# Substitutions in a minibinder against a NifU N-terminal domain protein

The target was the NIF system FeS cluster assembly NifU N-terminal domain-containing protein from Mycoplasmatota.

Target sequence: MSYSFQEKREIIMHNYLNPSFKSAVTNKKIESFSNSCGDYLEAEYSIENGVIKNLHFNGNGCAYFMSSSNLLCKYLNDKSINESLYFIDLFEKDIKNQLLSDDDKKMLGELLVFDNVNQHANRLDCIQMLSKPLKENLKNEQ

Starting minibinder: NEEKSEEEAEEERMDALFDQALELYHRYLEFFANNPRLRDLLAQFRIALRNGDPRGMERALERMEELVEELERRRSQ

All structures and outcomes here were computed, and none was measured in an experiment.

1. F18W/H26E ranked worse than the starting design, which remained the parent sequence. In the binder's first helix, Trp18 kept the contacts of Phe18 with target Arg9, Ile12 and Met13 and added a hydrogen bond to Tyr64. Glu26 traded histidine's hydrogen bond to the target's Gly61 backbone for one to the Ala63 backbone. Binder Asp19 lost its own bond to Tyr64, and Phe45 lost touch with Met13, so the new contacts may have displaced more useful ones.

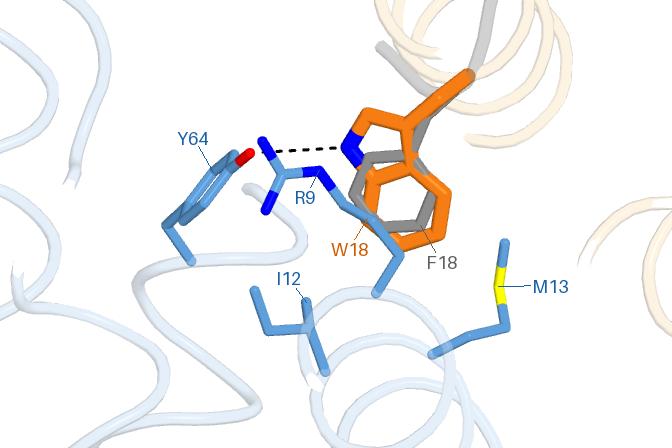
F18W, with the old side chain in gray, the new one in orange, and target Arg9, Ile12, Met13 and Tyr64 in blue. These views use one predicted model apiece and draw its polar contacts as dashes; the text counts only contacts that most of the models share.

2. L49E was predicted to be severely damaging. Leu49, in the binder's third helix, had rested against target Arg9, and the variant could not be placed reliably. Glutamate might seem a natural partner for arginine, but this position probably depends on nonpolar contact with arginine's hydrocarbon stem.

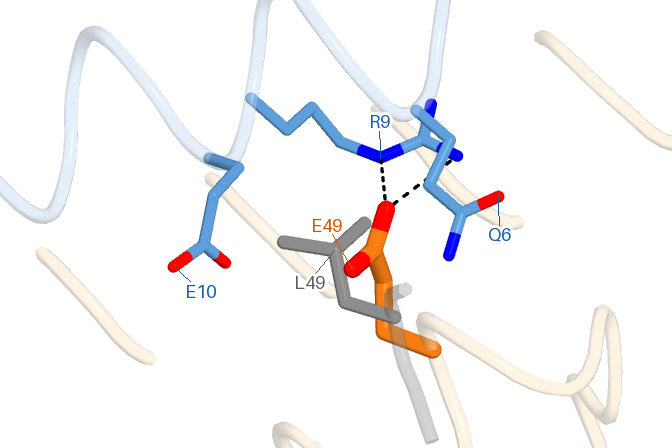
L49E beside target Gln6, Arg9 and Glu10.

3. D19V/L22K was computed to be highly unfavorable, and no dependable complex emerged. Binder Asp19 had made a hydrogen bond to target Tyr64 and a salt bridge to Arg123, while Leu22 lay against target Met13, Tyr16 and Ala63. A lysine charge in that largely nonpolar patch could be costly, though the two effects were not separated.

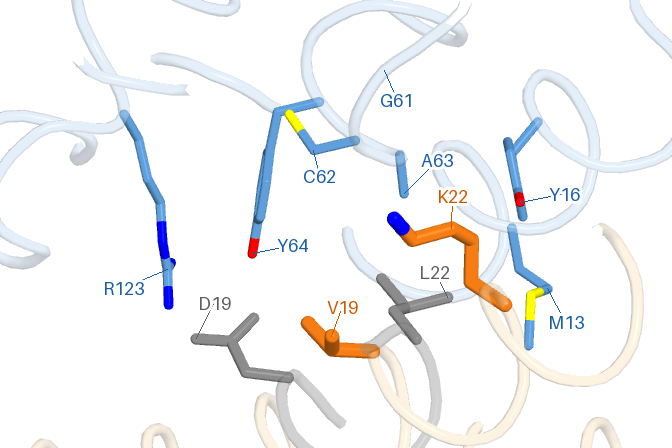
D19V/L22K with target residues including Met13, Tyr16, Ala63, Tyr64 and Arg123.

4. R27Q was predicted to be tolerated, ranking about level with the parent sequence, and was not kept. Neither side chain at this first-helix position made lasting contact with the target, which likely explains the indifference.

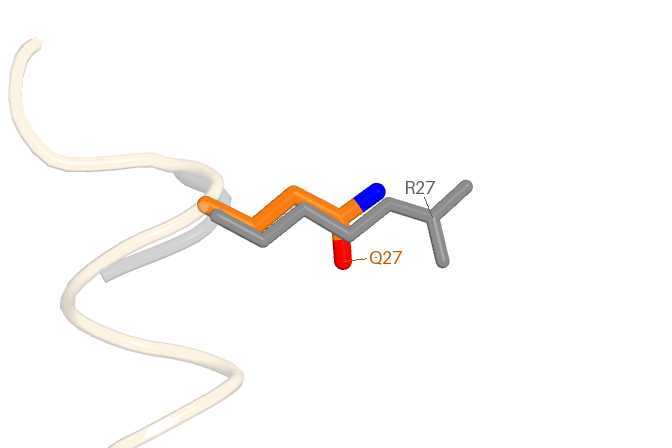
R27Q, with no target residue near enough to be drawn.

5. L49H ranked far worse. Where leucine had touched only target Arg9, histidine contacted Gln6, Arg9 and Glu10 and formed hydrogen bonds with each. However, binder Met14 and Asp15 lost contact with target Phe5, as did Phe18 with target Ile12. The polar gains apparently failed to repay the packing lost along the first helix.

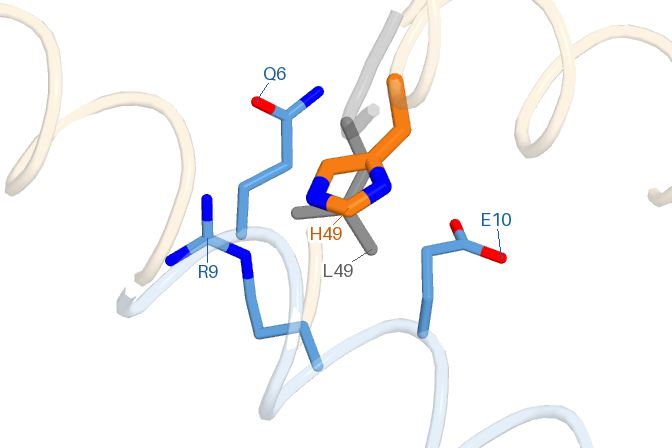
L49H near target Gln6, Arg9 and Glu10.

6. The pair E11M/R46Y was computed to be strongly unfavorable. Met11, in the binder's first helix, touched target Phe5 as glutamate had. In the third helix, Tyr46 lay against target Glu10 and Met13 but lacked arginine's salt bridge to Glu10 and its contact with Leu17. Met13 also exchanged binder Leu22 for Leu42 as a neighbor. Losing the arginine is a plausible cause, although it was never tested alone.

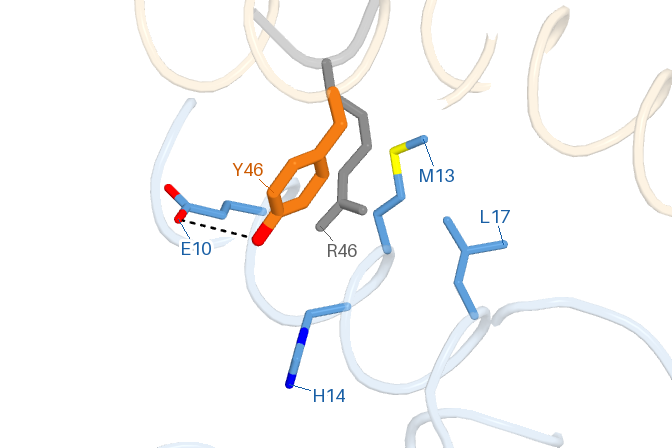
R46Y with target Glu10, Met13, His14 and Leu17.

7. D19W/L22T ranked better and became the parent sequence. Binder Trp19 gave up aspartate's hydrogen bond and salt bridge and instead leaned on target Ile12 and Tyr64. Thr22, though smaller and more polar than leucine, still reached target Met13, Tyr16 and Ala63. These contacts alone did not reveal which substitution helped.

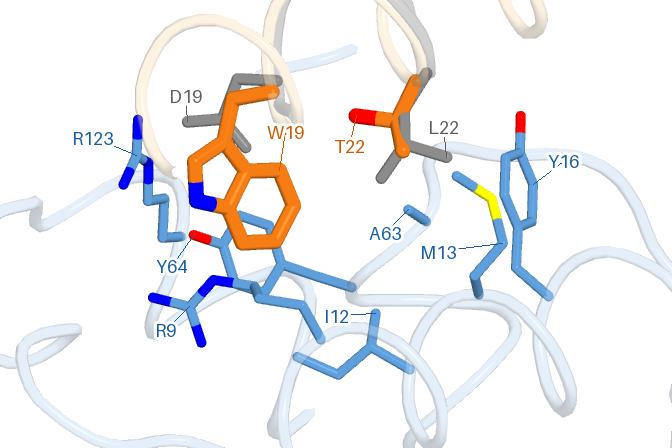
D19W/L22T among target Ile12, Met13, Tyr16, Ala63, Tyr64 and Arg123.

8. Adding H26Q/L29Q was predicted to be advantageous, and both substitutions were carried forward. Binder Gln26 preserved the hydrogen bond to the target's Gly61 backbone, and its packing shifted from Gly61 to Cys62. In the second helix, Leu29 had made no persistent contact, whereas Gln29 grazed target Tyr16 and Asn60. Flexible, neutral amides may suit this loop region, but the gain could belong to either or both.

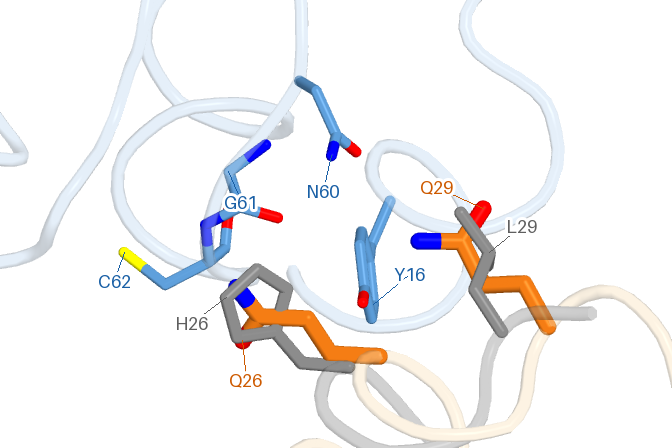
H26Q/L29Q alongside target Tyr16, Asn60, Gly61 and Cys62.

9. With D15H/F45Y, the design ranked far worse. Binder Asp15 had touched target Phe5 and formed a salt bridge with Arg9, and histidine offered only a hydrogen bond to Arg9. Tyr45, in the third helix, met target Met13 as phenylalanine had. A new backbone hydrogen bond between binder Gln26 and target Tyr16 did not rescue the variant.

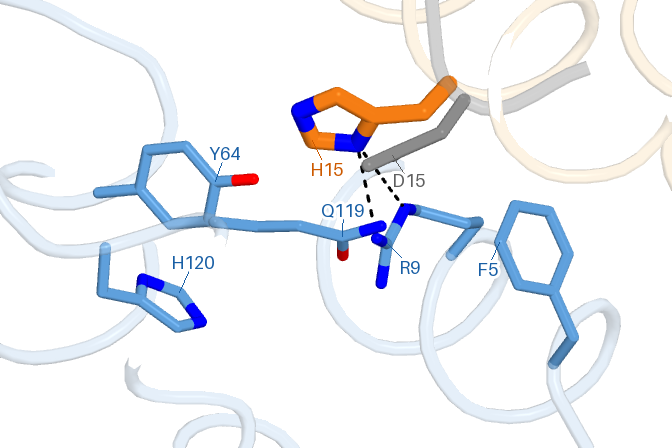
D15H with target Phe5, Arg9, Tyr64, Gln119 and His120.

10. F45Y alone was computed to be unfavorable. The binder's ring still lay on target Met13, so the contacts gave no explanation, though the added hydroxyl may fit poorly in nonpolar surroundings. The drop was smaller than in the previous variant, suggesting that D15H had done harm of its own.

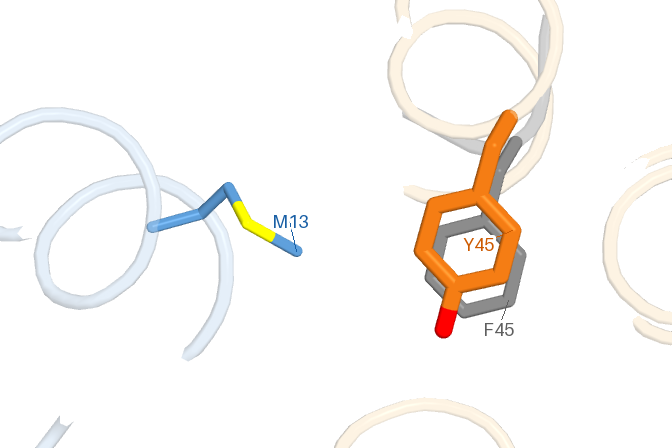
F45Y next to target Met13.

11. W19Y/L49F was predicted to be very damaging. In the parent sequence, Trp19 now lay against target Tyr64 and Arg123, and Leu49 against Arg9, but the variant had no trustworthy binding mode. Phenylalanine is nonpolar like leucine yet may be too bulky here. The tyrosine could also have contributed.

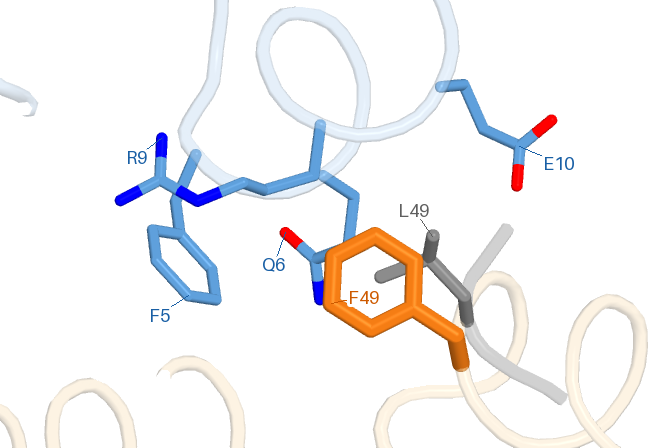
L49F near target Phe5, Gln6, Arg9 and Glu10.

12. F18R/L42E ranked far worse, and its position on the target was uncertain. Binder Phe18 had covered target Arg9, Ile12 and Met13, while Leu42 in the third helix touched target Leu17. Both substitutions put charge where nonpolar packing had been, and stripping water from those charges would probably be expensive.

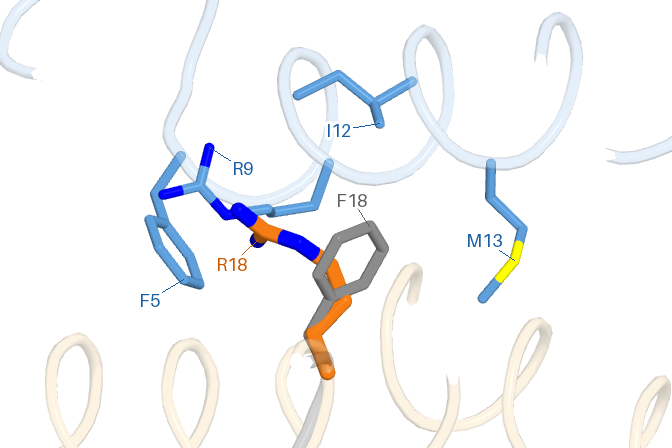
F18R, with the variant overlaid on the parent's pose, beside target Phe5, Arg9, Ile12 and Met13.

13. E11I/F18R was computed to be highly unfavorable and gave no convincing complex. Isoleucine could in principle have maintained binder Glu11's contact with target Phe5. Suspicion therefore fell on Arg18, which removed an aromatic ring and would bring positive charge near target Arg9, although neither variant containing it isolated its effect.

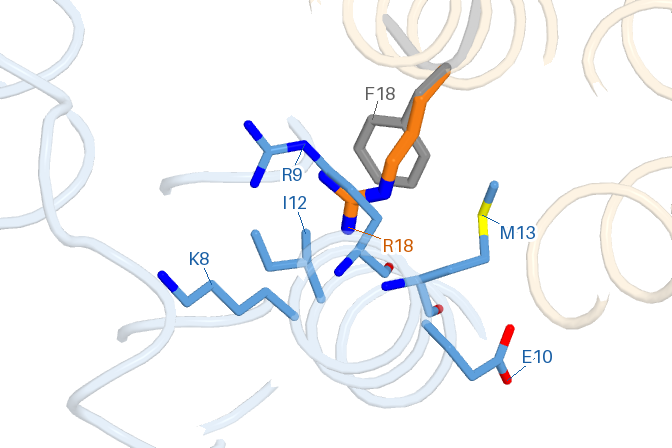
F18R, with the variant superimposed on the parent's pose, among target Lys8, Arg9, Glu10, Ile12 and Met13.

14. The reversion W19D ranked better and was adopted into the parent sequence. Binder Asp19 stayed against target Tyr64 and recovered both the hydrogen bond to it and the salt bridge to Arg123. Binder Asp15 also paired with Arg123 again, and Phe18 reached Tyr64. This suggests that L22T had driven the gain in the seventh variant despite the tryptophan, though the surrounding sequence had since changed.

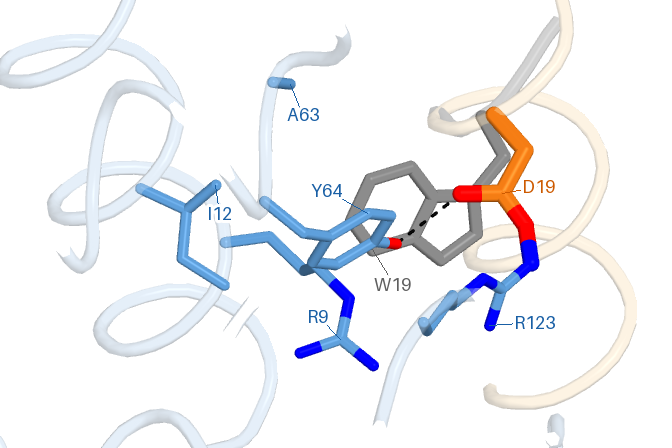
W19D with target Arg9, Ile12, Ala63, Tyr64 and Arg123.

15. F18Y/D19Y was predicted to be severely damaging. Binder Tyr18 held on to target Arg9 and Met13 but lost Ile12 and Tyr64. Tyr19 still touched and hydrogen-bonded to Tyr64, yet neither it nor binder Asp15 formed a salt bridge with target Arg123, and Thr22 parted from Met13. The two larger side chains seem to have disturbed the seating of the first helix.

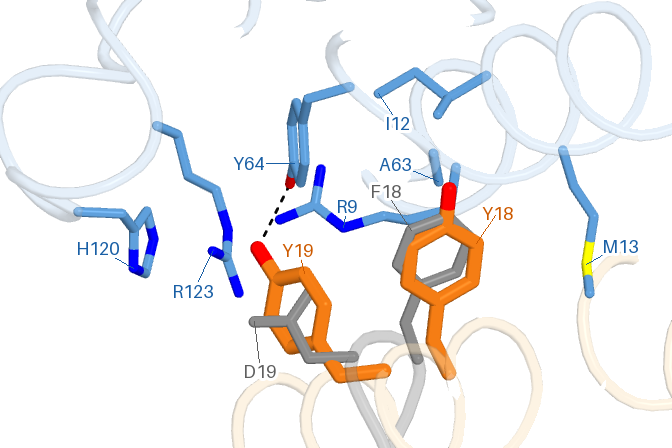
F18Y/D19Y amid target residues including Arg9, Ile12, Met13, Tyr64 and Arg123.

16. D19N was predicted to be tolerated, with no clear change in rank, so the parent sequence kept aspartate. Asparagine retained the hydrogen bond to target Tyr64, but the salt bridge to Arg123 disappeared, along with the packing of binder positions 18 and 19 against Tyr64. A small hydrogen-bonding side chain may thus matter more here than a charge.

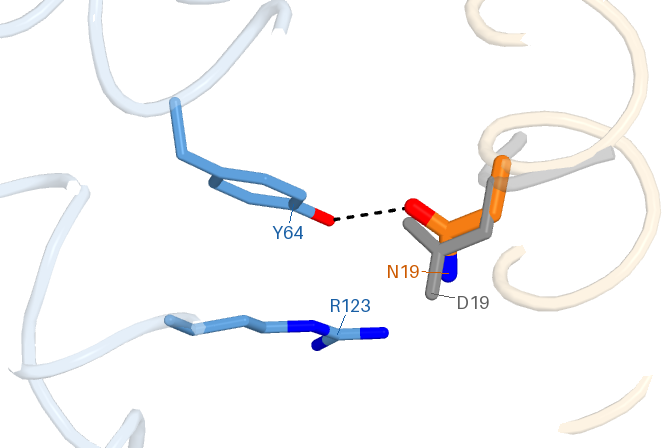
D19N beside target Tyr64 and Arg123.

17. Y25W/F45Y ranked worse and was not kept. Trp25, in the binder's first helix, lay on target Tyr16 and Leu17 as tyrosine had. Tyr45 stayed on target Met13, and binder Leu49 gained contact with Glu10. These contacts did not explain the decline, but F45Y had been unfavorable alone and might account for it.

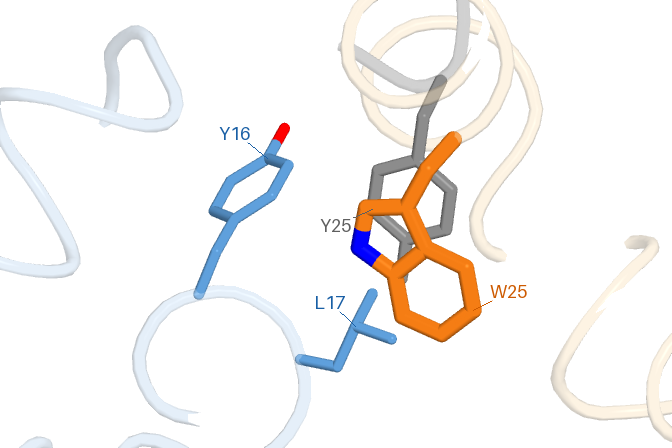
Y25W with target Tyr16 and Leu17.

The best design was the fourteenth variant, which differed from the start by L22T/H26Q/L29Q. It ranked far better than the starting minibinder, and its interface was predicted with confidence.

Final sequence: NEEKSEEEAEEERMDALFDQATELYQRYQEFFANNPRLRDLLAQFRIALRNGDPRGMERALERMEELVEELERRRSQ

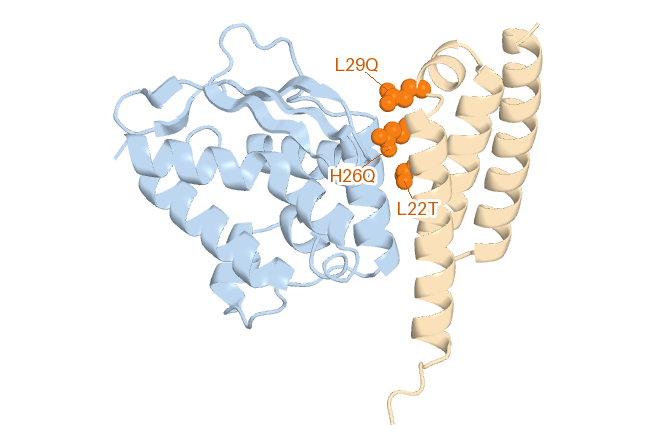
The final complex, with the target in pale blue, the binder in pale orange and the L22T/H26Q/L29Q side chains as orange spheres.

The predictions favor a binder whose first and third helices cover the target's Ile12, Met13, Tyr16 and Leu17 with mostly uncharged side chains. On the binder, that means phenylalanine at 18 and 45, a compact threonine at 22, an aromatic ring at 25 and leucine at 42. Binder Leu49 against target Arg9 appears especially sensitive, since every variant that replaced it ranked far worse.

Around this core, the predictions favor binder Asp15 facing target Arg9 and Arg123, and aspartate or asparagine at 19 to hydrogen-bond with target Tyr64. Binder Arg46 and the untested Arg50 pair with target Glu10, while binder Glu11 and Met14 cover target Phe5. Glutamines at 26 and 29 were favored together near the target's Gly61 loop.

The substitutions to avoid are glutamate or histidine at 49 and tyrosine at 45. Paired substitutions also argue, less directly, against charges at 18, 22 or 42, larger rings at 18, and removing Asp15 or Arg46. Extra hydrogen bonds were not predicted to help when existing packing was lost along the way.